# Fitting a minibinder to a RelE/StbE family toxin

The surface this binder covers spans helices, strands and loops, with lysines and arginines set among tyrosines, polar side chains and a few aliphatic ones. It belongs to a type II toxin-antitoxin system mRNA interferase toxin of the RelE/StbE family, from Bacteria candidate phyla.

Target sequence: MMNIRFHKNFEKQYKKLKKREQKKVQERLELFLKNPFNSQLNNHSLKGRYTDYRSINITGDLRAIYKFISEEECIFVVVDSHSNLYS

The 90-residue minibinder meets this surface with two helices.

Starting design: SNKTLAELKRDITTARLQYDRLIDGTQIVIANIKAQLKEIYAKGKKSKKDLKKQKELEADLVEFKAELVAAKAEAPVKLGPMALEVINHQ

All structures and outcomes here are predicted by computer, and none has been checked at the bench. Each mutant is made from the running best and compared with it.

## The tyrosine patch and the lysine-rich helix

Binder I28, in helix 1, rests against target Y50 and Y53. What does I28H do?

The mutant ranks far worse than the starting design. It cannot be placed reliably on the target, so its contacts are unknown, but a polar imidazole is probably a poor substitute for hydrocarbon against these rings.

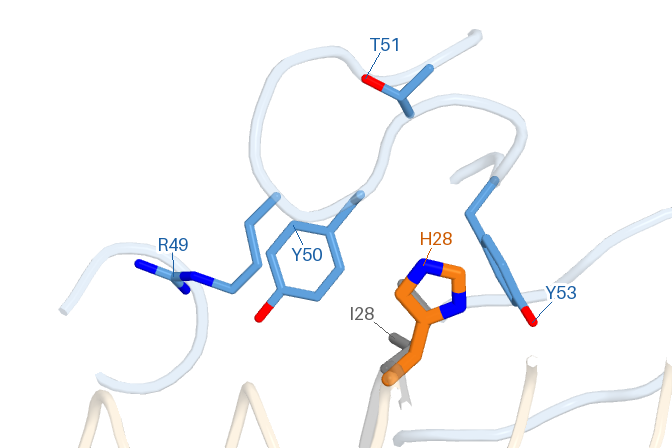
I28H laid onto the earlier design's pose, with the old side chain gray, the new one orange and target R49, Y50, T51 and Y53 blue. Throughout, dashed lines are the polar contacts of just the one model drawn; the description keeps to bonds found in a majority of the models.

In helix 2, binder E63 forms a salt bridge with target K12. How does E63W fare?

It scores far below the running best, again without a dependable model of the complex. Lost charge pairing, the bulk of the indole, or both could be responsible.

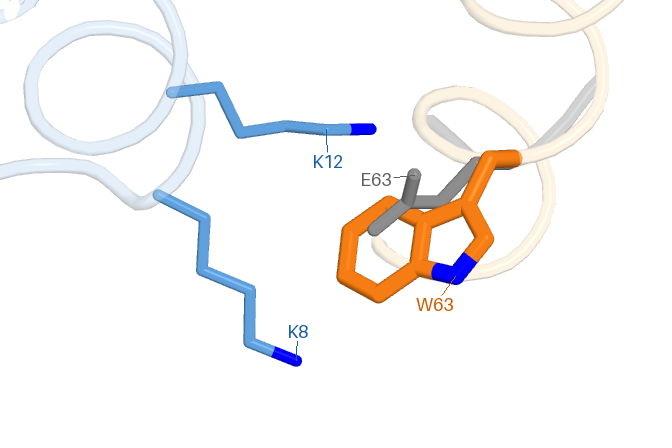
E63W laid onto the earlier design's pose, with target K8 and K12.

Next door, binder F64 lies against target H7, K8 and N9. What follows when F64Y adds a hydroxyl?

The mutant underperforms in silico, and its position on the target is uncertain. The hydroxyl may lack room or a hydrogen-bonding partner.

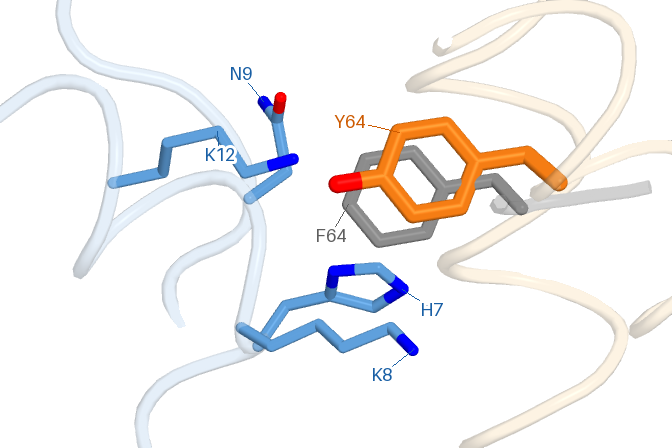
F64Y beside target H7, K8, N9 and K12.

## Around the target's C-terminus

Binder A35, in helix 1, only grazes target R49 and S87. Does A35D change the ranking?

It ranks about the same and is not kept. D35 forms a salt bridge with target R49, and binder A31 gains a backbone hydrogen bond to that arginine, while binder V29 loses contact with target H7. The gains may merely offset that loss and the cost of taking water from a carboxylate.

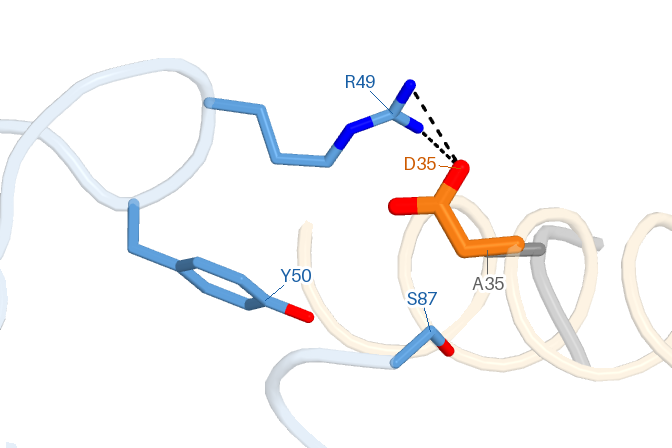
A35D with target R49, Y50 and S87.

A turn further along, binder E39 has no lasting contact with the target. What comes of reversing its charge with E39R?

This mutant ranks better and becomes the running best. The arginine hydrogen-bonds to the backbone of target N84 and S87 and leans on S87. Its reach and hydrogen-bond donors apparently outweigh the nearby positive charge of target R49.

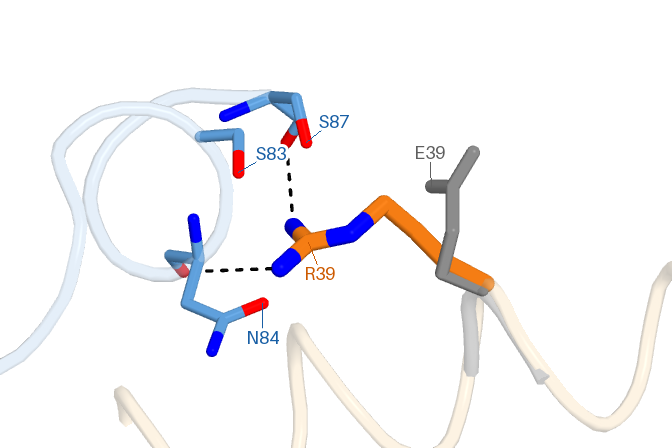
E39R with target S83, N84 and S87.

## The surface around target N9

F64T puts a small, branched side chain where the binder's ring meets target H7, K8 and N9. How does it compare?

It scores below the running best. T64 holds no steady contact, and binder E63 and E67 lose their salt bridges to target K8, although binder T26 gains a backbone hydrogen bond to target H7. Threonine is probably too short to cover this surface.

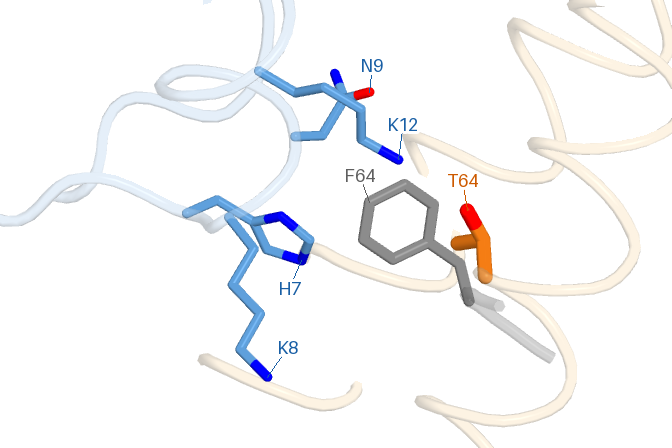
F64T with target H7, K8, N9 and K12.

Binder I33, in helix 1, makes no consistent contact with the target. What is the effect of I33Y?

The mutant is expected to be a stronger binder, and Y33 is carried forward alongside R39. The tyrosine lies against target N9 and hydrogen-bonds to N9 and Q13. A longer side chain with a polar tip seems to suit these amides, even though salt bridges from binder E56 and E63 to target K16 and K8, respectively, disappear.

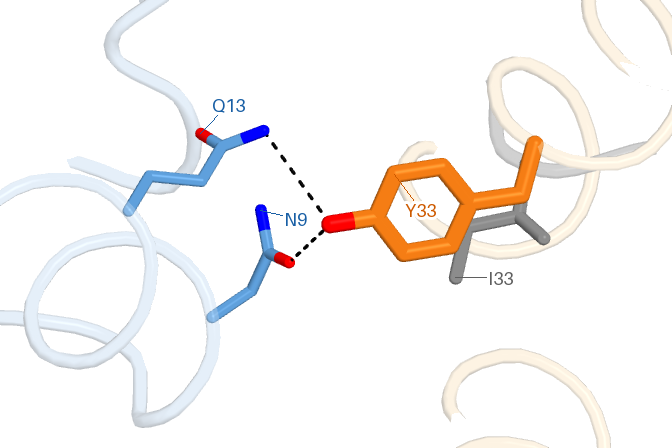
I33Y with target N9 and Q13.

## The strands facing helix 1

Binder Q18 brushes target R5 and E73. What happens when Q18E gives it a charge?

The mutant scores level with the running best, so glutamine stays. E18 pairs with target R5, while binder R21 leaves target K67 for a salt bridge with E73, close to the positive R5. These electrostatic changes may roughly cancel.

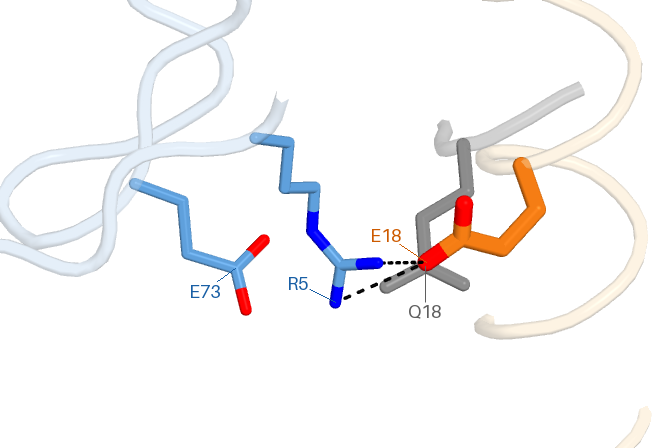
Q18E with target R5 and E73.

Binder D24 nestles against target Y53, hydrogen-bonds to it and forms a salt bridge with target K67. Where does D24P rank?

It ranks far worse. Proline keeps only a glancing contact with target Y53, and binder R21 shifts from target K67 toward R5 and E73. Besides losing the aspartate's polar bonds, proline lacks a backbone NH and may distort helix 1.

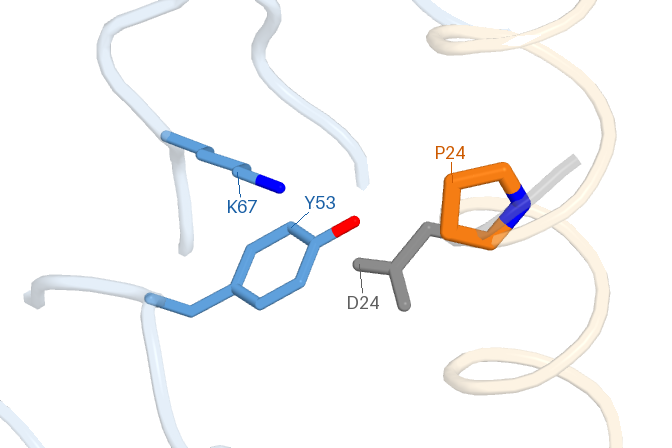
D24P with target Y53 and K67.

## The contacts of helix 2

Binder F64 covers target H7, K8 and N9. How does the flexible, polar replacement F64Q perform?

It underperforms in silico by a wide margin. Q64 only skims target H7 and N9, and binder Y33 loses its hydrogen bond to target Q13. Binder T26 gains a backbone hydrogen bond to target H7, which seemingly cannot make up for the ring's packing.

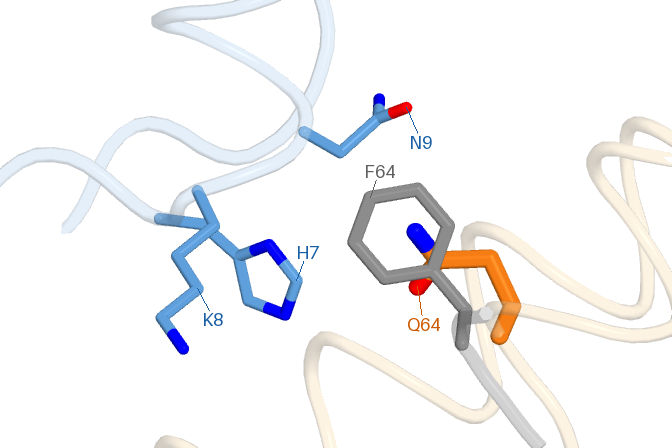
F64Q with target H7, K8 and N9.

And what of F64N, which sets a shorter amide against the same target residues?

This mutant also scores far below the running best. N64 makes only slight contact with target H7 and N9, binder T26 gains the same backbone bond, and binder R21 no longer rests on target K67. The missing ring is again the likely cause.

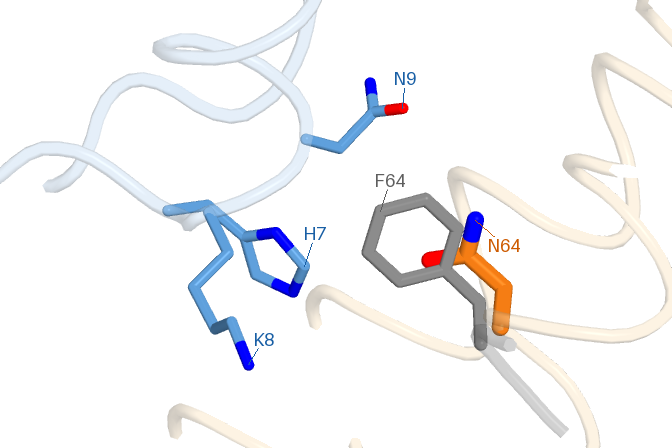
F64N with target H7, K8 and N9.

Earlier in helix 2, binder K53 hydrogen-bonds to target N84. What does K53T bring?

A weaker binder is expected. T53 has no persistent target contact, probably because it cannot span the gap that lysine crosses. Binder R21 also moves from target K67 toward R5, E73 and I75, so the lost bond may not be the whole explanation.

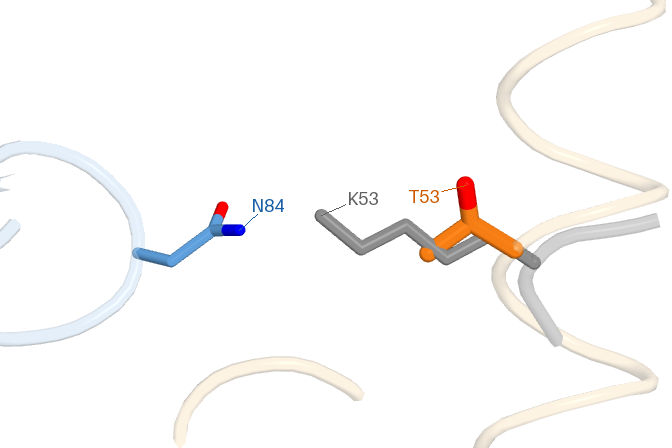
K53T with target N84.

F64L keeps the binder hydrophobic where phenylalanine meets target H7, K8 and N9. How does it rank?

It ranks far worse. Leucine finds no stable contact, binder Y33 loses its hydrogen bond to target N9, and binder R21 drifts from target K67 toward R5. Binder L22 and T26 do gain backbone hydrogen bonds to target H7. The site appears to need phenylalanine's broad, flat shape as well as its nonpolar character.

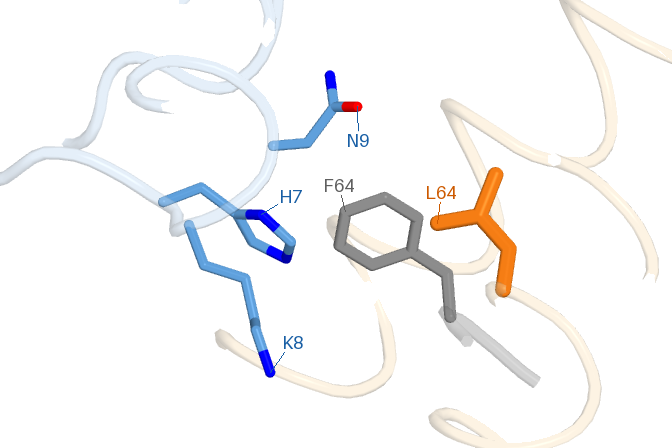
F64L with target H7, K8 and N9.

## Along helix 1, by the strands and tyrosines

Binder D24 engages both Y53 and K67 of the target. What is the result of the neutral, polar replacement D24S?

The mutant scores below the running best. Serine keeps the hydrogen bond to target Y53 but loses the packing against it and the salt bridge to K67, while binder R21 turns toward target R5, E73 and I75. The surviving bond and a backbone better suited to a helix may explain why serine costs less than proline.

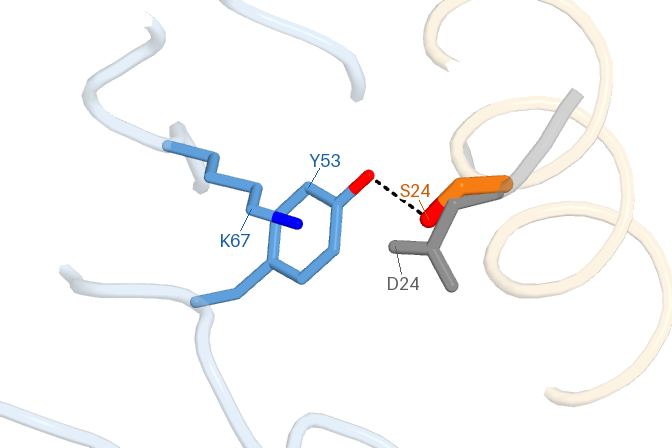
D24S with target Y53 and K67.

Binder R21 lies against target I69 and K67, close to the lysine's positive charge. What does R21A do?

It outperforms the running best in silico by a large margin and takes its place. Alanine still contacts target I69, and binder Q18 now settles against target E73. The replacement plausibly relieves both crowding and repulsion from target K67.

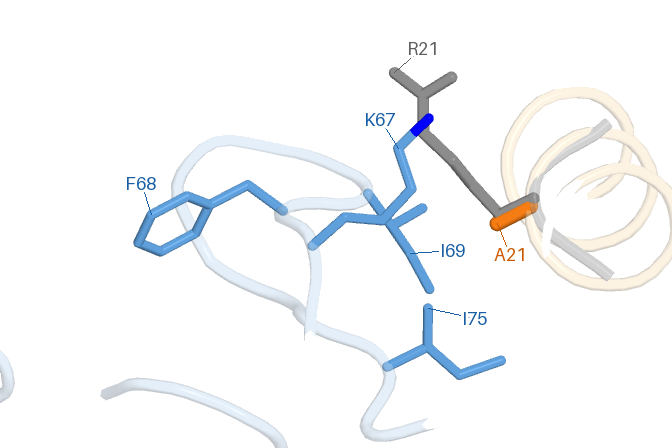
R21A with target K67, F68, I69 and I75.

Binder I28 still sits on target Y50 and Y53. Does moving its branch point with I28L matter?

The two rank about equally, and isoleucine is retained. Leucine contacts the same tyrosines, and binder T26 adds a backbone hydrogen bond to target H7. Taken with I28H, this suggests that aliphatic character matters more here than exact shape.

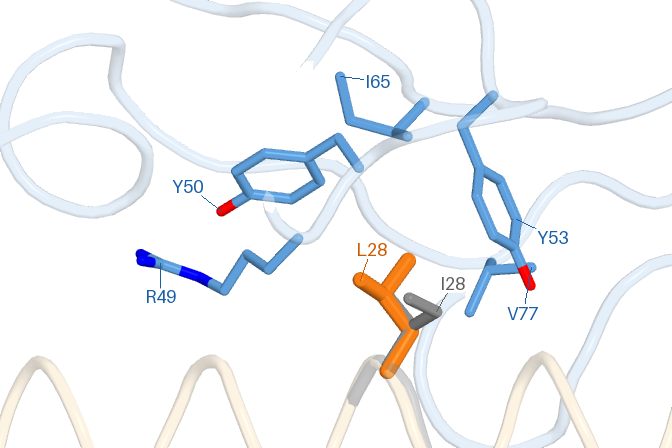
I28L with target R49, Y50, Y53, I65 and V77.

Binder Q18 now touches target E73 and hydrogen-bonds to it. How does Q18R compare?

Predicted binding is essentially unchanged, and the replacement is not kept. R18 stays against target E73 and forms a salt bridge with it, but also approaches target R5. Attraction and repulsion probably balance.

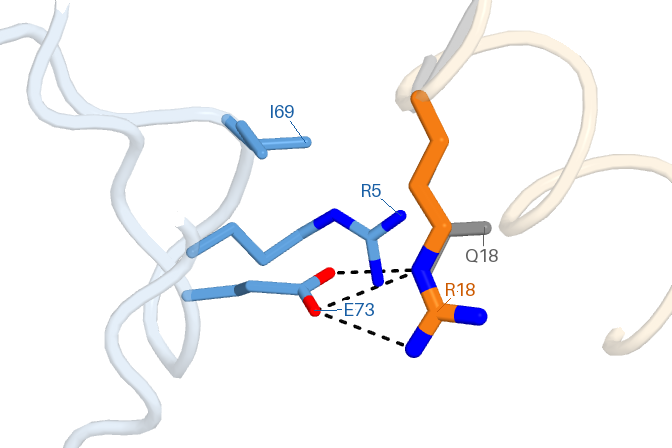
Q18R with target R5, I69 and E73.

Binder A21 presents a methyl group to target I69. What happens with the larger hydrocarbon of A21L?

The mutant is expected to be a much weaker binder. Leucine keeps the contact with target I69 and binder L17 joins it there, but binder Q18 loses its hydrogen bond and packing with target E73. The contacts alone hardly explain so large a drop; extra bulk may keep the helix from seating closely.

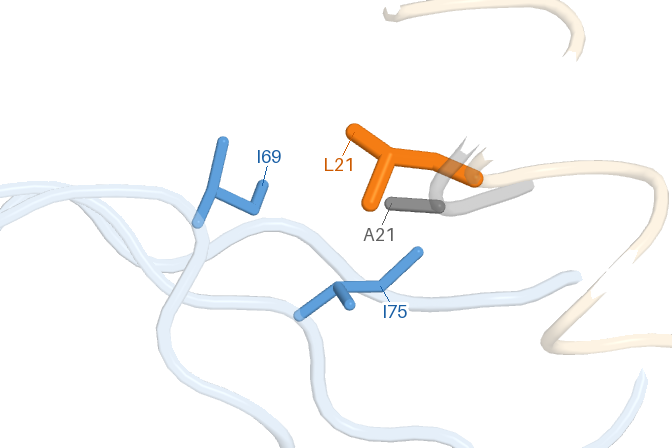
A21L with target I69 and I75.

## The interface as a whole

The best design carries R21A/I33Y/E39R. It ranks far better than the start, and its interface is predicted with confidence.

Final sequence: SNKTLAELKRDITTARLQYDALIDGTQIVIANYKAQLKRIYAKGKKSKKDLKKQKELEADLVEFKAELVAAKAEAPVKLGPMALEVINHQ

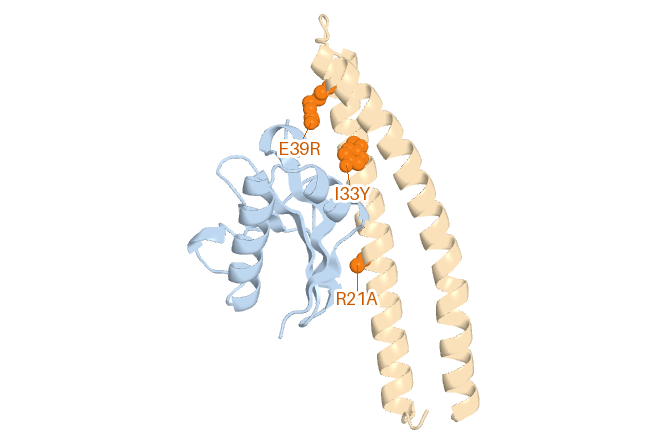
The final complex, with the target pale blue, the binder pale orange and the side chains of R21A/I33Y/E39R as orange spheres.

On binder helix 1, the predictions favor a small residue at 21 against target I69, aspartate at 24 for target Y53 and K67, and isoleucine or leucine at 28 on target Y50 and Y53. They also favor long hydrogen-bonding side chains: tyrosine at 33 for target N9 and Q13, and arginine at 39 for the target's C-terminal backbone. On helix 2, they favor lysine at 53 reaching target N84, glutamate at 63 beside target K12, and phenylalanine at 64 over target H7, K8, N9 and K12, where every alternative tried ranks lower.

The same predictions argue against bulk at binder position 21, proline or loss of the acid at 24, histidine at 28, a short side chain at 53 and tryptophan at 63. New salt bridges from binder positions 18 and 35 bring no clear predicted gain, so a charge pair is best judged together with its neighbors.